The target is universal stress protein UspA from Micrococcaceae.

Target sequence: MAIILAAADSPAGHAARDFAVQEARRRDTDLVVFPVDGSEPDAAAFDYQRVSFERAAARSRDAVGDLVDLTNREDVEAVVVGVRRRSPAGKIFLGSSAQQIILESAVPVISVKPAPGH

Starting binder: SNEDIVFVLPGVSKEANMKLPESTREVAKRTRDQIRDQLENDPDLSPGMRTFLQVVLAKLEELLA

Folding the sequences together gives this model.
Amino acid sequence: MAIILAAADSPAGHAARDFAVQEARRRDTDLVVFPVDGSEPDAAAFDYQRVSFERAAARSRDAVGDLVDLTNREDVEAVVVGVRRRSPAGKIFLGSSAQQIILESAVPVISVKPAPGH
Amino acid sequence: SNEDIVFVLPGVSKEANMKLPESTREVAKRTRDQIRDQLENDPDLSPGMRTFLQVVLAKLEELLA
Repeated sequence: MAIILAAADSPAGHAARDFAVQEARRRDTDLVVFPVDGSEPDAAAFDYQRVSFERAAARSRDAVGDLVDLTNREDVEAVVVGVRRRSPAGKIFLGSSAQQIILESAVPVISVKPAPGH
Repeated sequence: SNEDIVFVLPGVSKEANMKLPESTREVAKRTRDQIRDQLENDPDLSPGMRTFLQVVLAKLEELLA
């Protein structure tokens, strides 16, 4: 079984990463790290042994679409994605990539915000 | 930590959604309530975001029924 991290080099992406590591450990699953922002994930940032890295095809113009296709893999249970902090009142604000993942994912999407103080 | 404002939105597959752990289902219930509140009470909600949240709310209500 596996969970997918929609990886991004941003505060929201780092919060999603930290949550995804904890959740994969809790579920005892693989963690598939899939960048959606053109960044290269740092393997040293993942304190988890069952991590693998996948990315959009070299000719792809749509990393998010490739991630969505990956959600159809039979062993995938969930996707973790970071969302930006837009409101202290906890209002939901989603960029276009997060919206596409949510609408098109074959599996549940867990959205993570950065903590206000950490 | 669940205090990091985690919310869960449904996938397109009912079968995959039914496999959710109980802790994840509890987050989905809070997300449903948050979306419901936002749709009713947020004066700054754009028409596009309103439409999106209405779709997601309908999916969450089906998941949790």

All structures and binding outcomes here are a computer model's predictions, not measurements.

## Trial 1: F7L

F7L leaves predicted binding about the same and is not kept. On the binder's strand, F7 touches target V83, I92 and S111. The smaller leucine retains only the S111 contact and its backbone hydrogen bond, while binder V55 gains contact with target L103. The ring appears dispensable here.

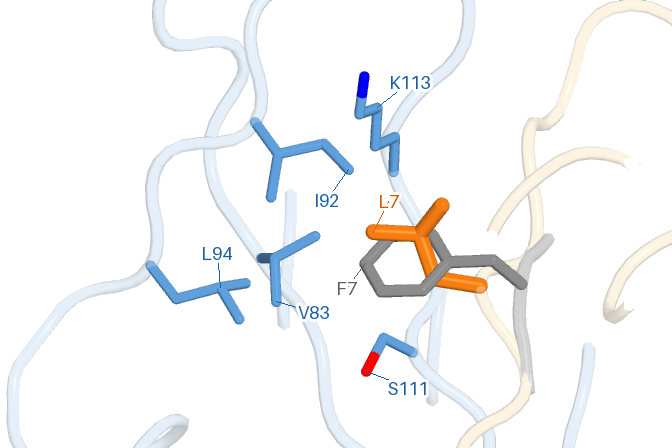
F7L near target V83, I92 and S111, with the old side chain gray, the new one orange and target residues blue. Each close-up shows one of several predicted models, with close polar atoms joined by dashes; only those that persist from model to model count as bonds in the text.

## Trial 2: I5N

I5N is predicted to improve binding and is carried forward. Isoleucine rests against target K113, whereas asparagine pairs with it backbone to backbone and hydrogen bonds to target R85. Binder F7 also reaches target L94. A small polar residue may help the strand settle against the target.

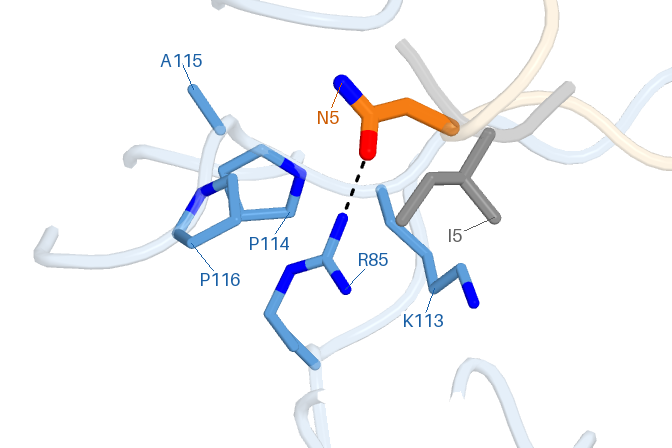
I5N beside target R85 and K113.

## Trial 3: V8M+V12L+M49K

The calculation strongly disfavors V8M+V12L+M49K, which is discarded. Beforehand, binder V8 touches target I110, V12 meets target E104 and S105, and M49 lies against target F93 and L94. Lysine may suit that last, nonpolar patch poorly, but the variant has no reliable placement and the cause is unresolved.

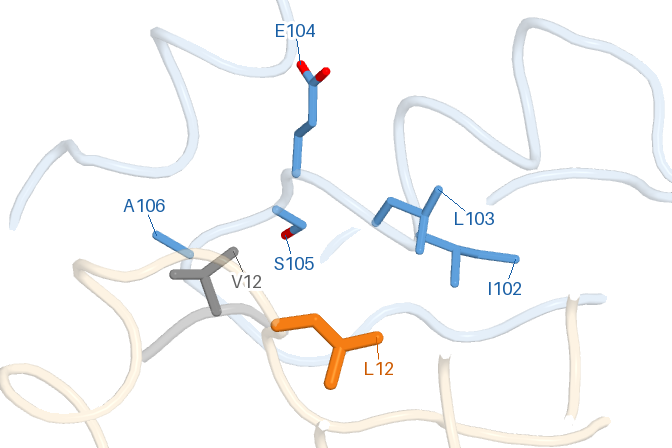
V12L near target E104, S105 and A106.

## Trial 4: A16I+P21E

A16I+P21E is predicted to impair binding and is dropped. In the first helix, I16 loses alanine's contact with target V107. In the following loop, E21 forms a salt bridge with target R26 but approaches the like charge of target E77. Repulsion and lost packing, including that of binder V12, may outweigh the new bridge.

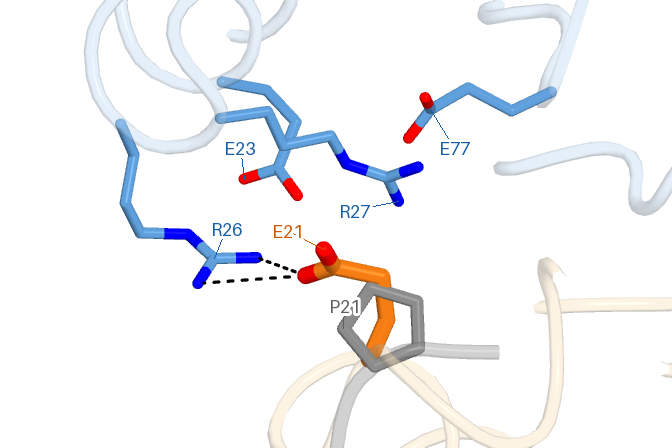
P21E among target R26, R27 and E77.

## Trial 5: P21Y+T24V+F52S

By the score, P21Y+T24V+F52S is inferior to the best design so far. It replaces a proline touching target R27, a threonine hydrogen bonded to that arginine, and a third-helix ring covering target L94, Q99, I102 and L103. The model cannot place the variant confidently, so no single loss can be blamed.

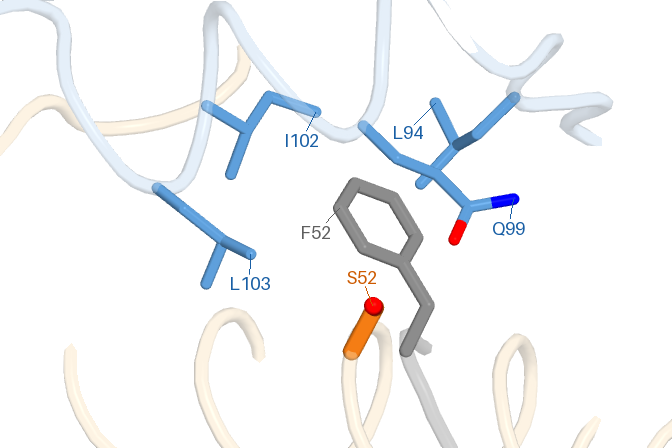
F52S facing target L94, Q99, I102 and L103.

## Trial 6: L9W+G11W+N17L

L9W+G11W+N17L is predicted to diminish binding and is set aside. Binder L9 touches target I102 and shares a backbone hydrogen bond with target V109, while binder G11 and N17 only graze the surface. Two tryptophans might crowd the loop, although their modelled position is uncertain.

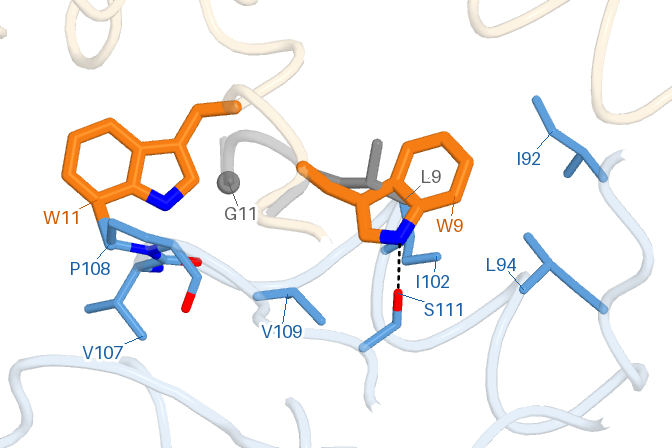
L9W+G11W near target I102, V107, P108 and V109.

## Trial 7: V6N+A16G+S23T

V6N+A16G+S23T is predicted to be damaging and is not retained. Binder V6 sits against target F19 and V112, A16 meets target V107, and S23 skims target R26. Asparagine reduces hydrophobic surface and glycine can loosen a helix, but no dependable complex is available to test either explanation.

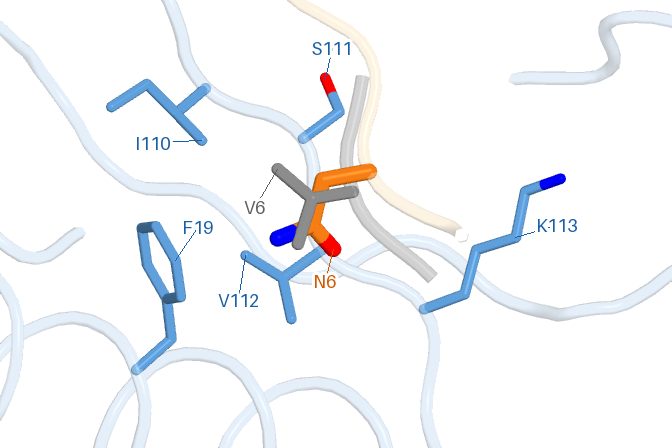
V6N beside target F19 and V112.

## Trial 8: V12Y+S23H+F52N

V12Y+S23H+F52N is predicted to boost binding greatly and becomes the best design so far. In the loop after the strand, Y12 keeps valine's contacts and adds hydrogen bonds to target N72 and the backbone of target A106. In the second helix, H23 hydrogen bonds to target E23 and leans on target R26. Binder N52, however, gives up most of phenylalanine's packing. The gains probably cover that loss, though none is tested alone.

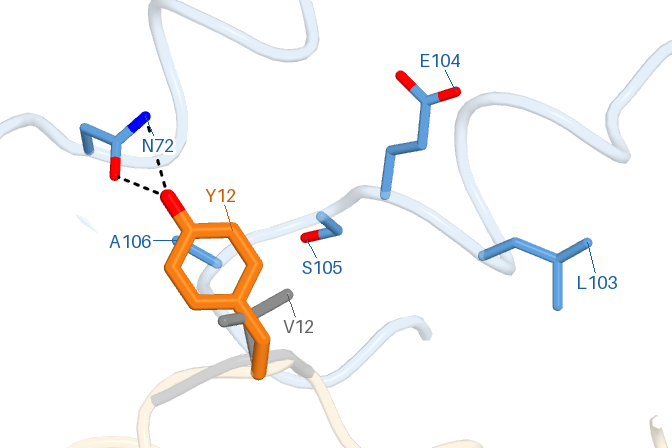
V12Y near target N72, E104, S105 and A106.

## Trial 9: L20R+M49Y

L20R+M49Y is far inferior by the score and is rejected. Binder L20 normally contacts target P108, and M49 contacts target F93 and L94. Charge or added bulk could disturb these nonpolar contacts, but the variant's bound arrangement is too uncertain to tell.

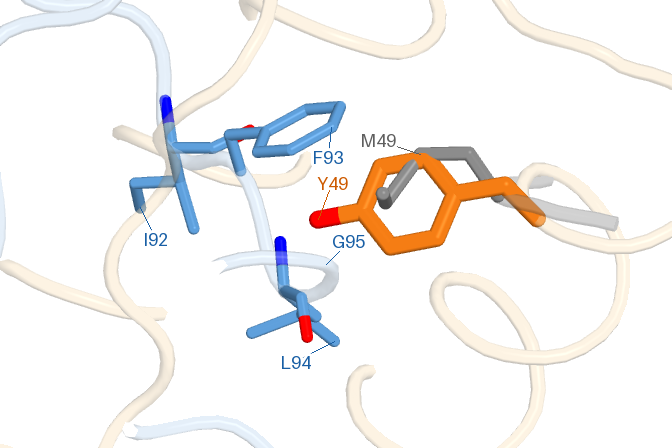
M49Y near target F93 and L94, with the variant laid onto the earlier design's pose.

## Trial 10: T24L+N52F

The calculation favors T24L+N52F, and both mutations are kept. Binder position 24 trades a hydrogen bond to target R27 for packing against target I110. The restored F52 again covers target L94, Q99, I102 and L103, and binder F7 regains target L94. Burying more nonpolar surface is a plausible benefit of both mutations.

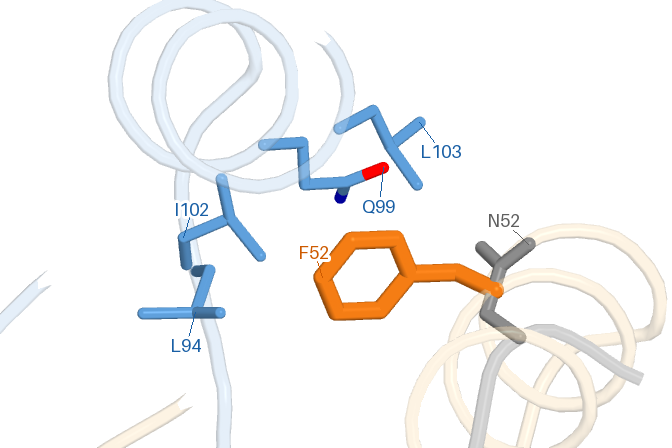
N52F facing target L94, Q99, I102 and L103.

## Trial 11: L9G+N17V+K19R

L9G+N17V+K19R is predicted to be advantageous and is adopted. Glycine loses leucine's packing against target I102 and its backbone bond to target V109, and neither V17 nor R19 steadily touches the target. These local changes do not explain the gain.

The binder does shift, however. Its N5 switches backbone partners from target K113 to S111, its E3 forms a salt bridge with target R85, and its D4 meets target V112. Glycine's flexibility may permit this new strand alignment.

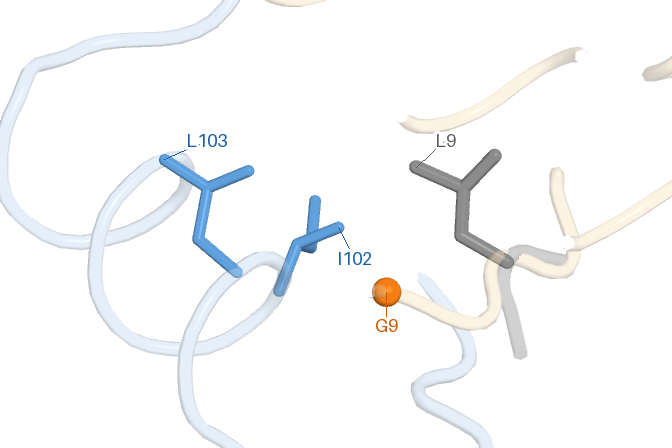
L9G near target I102 and L103, with the old binder laid onto the new pose.

## Trial 12: P10T+Y12G+M49W

P10T+Y12G+M49W is predicted to impair binding severely and is dropped. Binder P10 loses its packing against target L103, and Y12 its packing against target V107 and P108, although both replacements make hydrogen bonds. Binder W49 extends methionine's contacts to target L94 and Q99, while the strand slips back to its earlier alignment. Lost loop packing and rigidity may outweigh anything tryptophan adds.

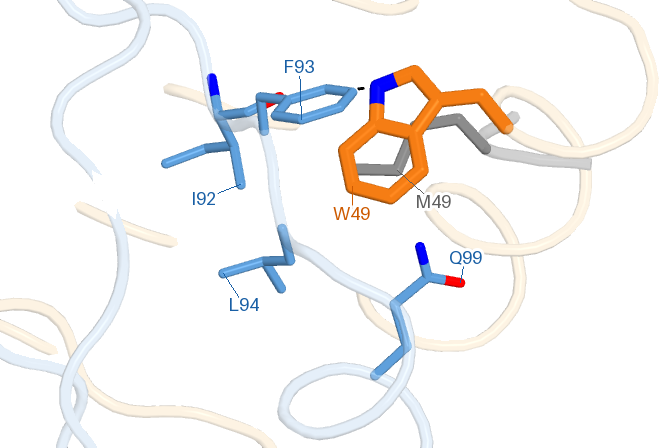
M49W beside target I92, F93, L94 and Q99.

## Trial 13: N5I+R36K+G48E

N5I+R36K+G48E is heavily disfavored by the calculation and goes no further. Binder I5 touches target F19 in place of asparagine's backbone bond to target S111. The binder moves, and its D4, V8 and G11 lose contacts. Helical positions 36 and 48 have no stable target contact before or after, which makes position 5 the main suspect.

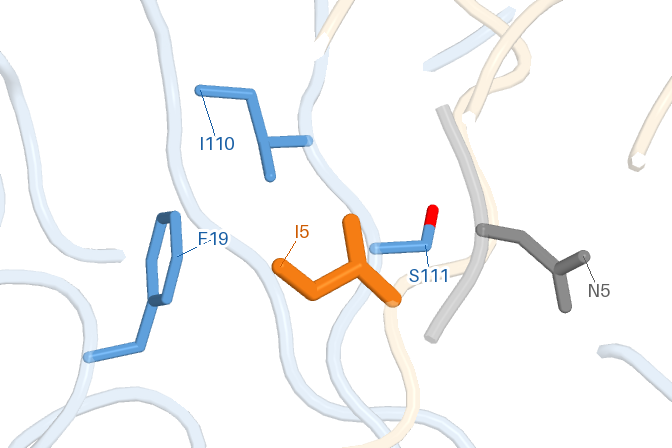
N5I near target F19, I110 and S111, with the old binder laid onto the new pose.

## Trial 14: G9V+Q34I

G9V+Q34I is predicted to be tolerated, without displacing the best design so far. Binder V9 recovers packing with target I102 and the backbone bond to target V109. In the second helix, I34 settles against target G90, K91 and I92, a loop glutamine scarcely reaches. The strand reverts to its earlier alignment, perhaps cancelling these gains.

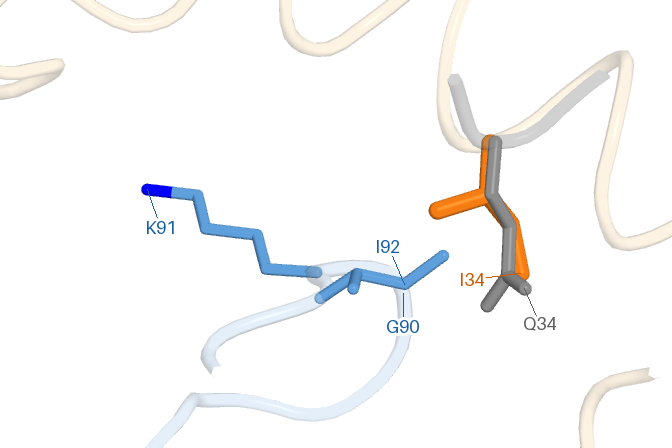
Q34I beside target G90, K91 and I92.

## Trial 15: E3Y+M49Y

E3Y+M49Y is about neutral by the score and is not kept. Binder Y3 exchanges the salt bridge with target R85 for packing against target R85, K113 and P116. Binder Y49 replaces packing against target I92 and F93 with contact to target Q99 and hydrogen bonds to the target backbone at I92 and L94. Tyrosine at 49 can thus be accommodated, casting suspicion on L20R in trial 9, although the backgrounds differ.

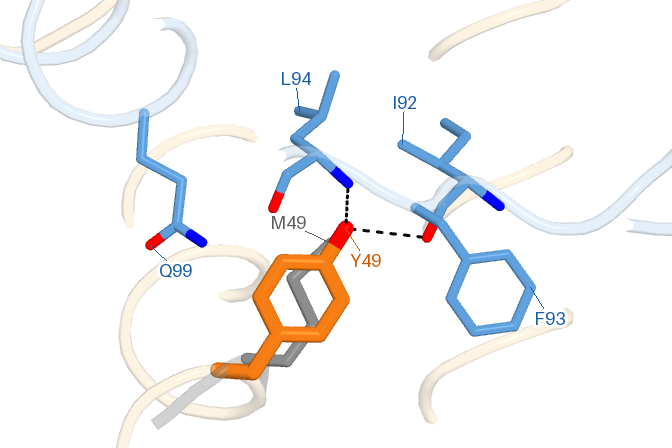
M49Y near target I92, F93, L94 and Q99.

## Trial 16: N5I

On its own, N5I is predicted to diminish binding sharply, so asparagine stays. The backbone bond to target S111 disappears, and isoleucine only brushes the surface. Binder G11 and Y12 also lose backbone bonds to target L103 and S105. This mutation alone could account for trial 13. Since either residue can form backbone bonds, the side chain presumably affects how the strand sits.

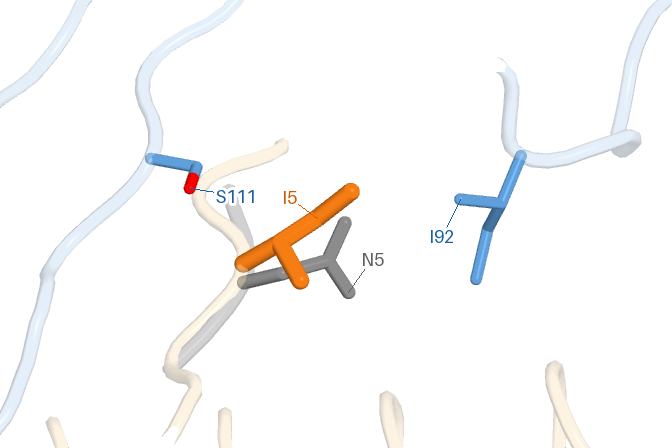
N5I near target I92 and S111.

## Trial 17: D4V+V8L

D4V+V8L is superior by the score and is retained. Whereas D4 touches target V112, V4 lies against target F19, and binder N2 takes over the V112 contact. Binder L8 keeps valine's contact with target P108. The salt bridge to target R85 and the backbone bonds of binder G11 and Y12 are lost, while binder N2 and E3 gain hydrogen bonds to the target backbone. A nonpolar partner for target F19 may help, but neither mutation is isolated.

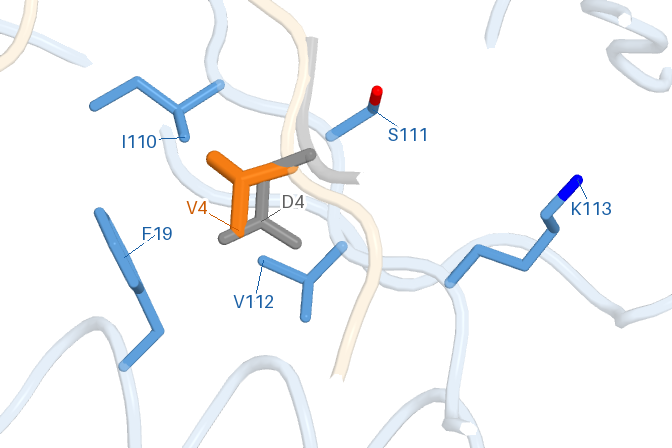
D4V near target F19 and V112.

## What the target wants

The design from trial 17 is the best overall, with predicted binding far better than at the start. It carries D4V+I5N+V8L+L9G+V12Y+N17V+K19R+S23H+T24L.

Final binder: SNEVNVFLGPGYSKEAVMRLPEHLREVAKRTRDQIRDQLENDPDLSPGMRTFLQVVLAKLEELLA

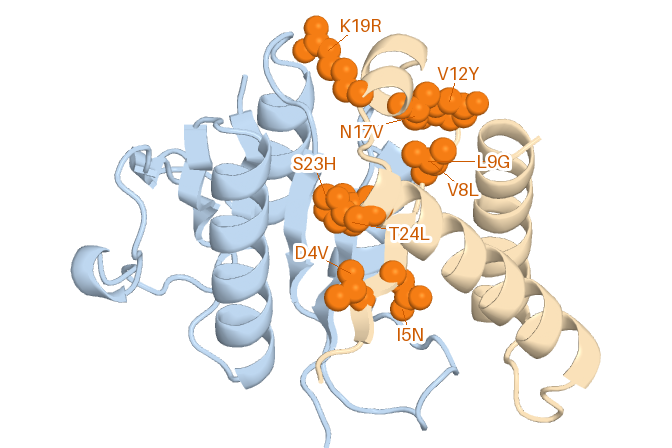
The final complex, with the target pale blue, the binder pale orange and side chains that differ from the start as orange spheres.

The predictions favor a binder strand whose E3, N5 and F7 pair with the backbone of target K113, S111 and V109. Asparagine at 5 is the best-supported choice, outranking isoleucine in both strand alignments.

Around that strand, they favor hydrophobic binder residues: V4 against target F19, L8 and L20 against target P108, L24 against target I110, and F7, I35, M49 and F52 over the target patch of I92, F93, L94, I102 and L103. Polar contacts complete the interface, with binder H23 meeting target E23 and R26, and binder D42 meeting target K91. Binder G9 and Y12 belong to favored combinations, although Y12 has no steady contact in the final model.

The predictions argue most clearly against isoleucine at 5. More tentatively, because these mutations come in groups, they disfavor positive charge at 20 or 49, glutamate at 21, and either crowding the loop at 9 to 12 with tryptophans or stripping it of its proline and tyrosine.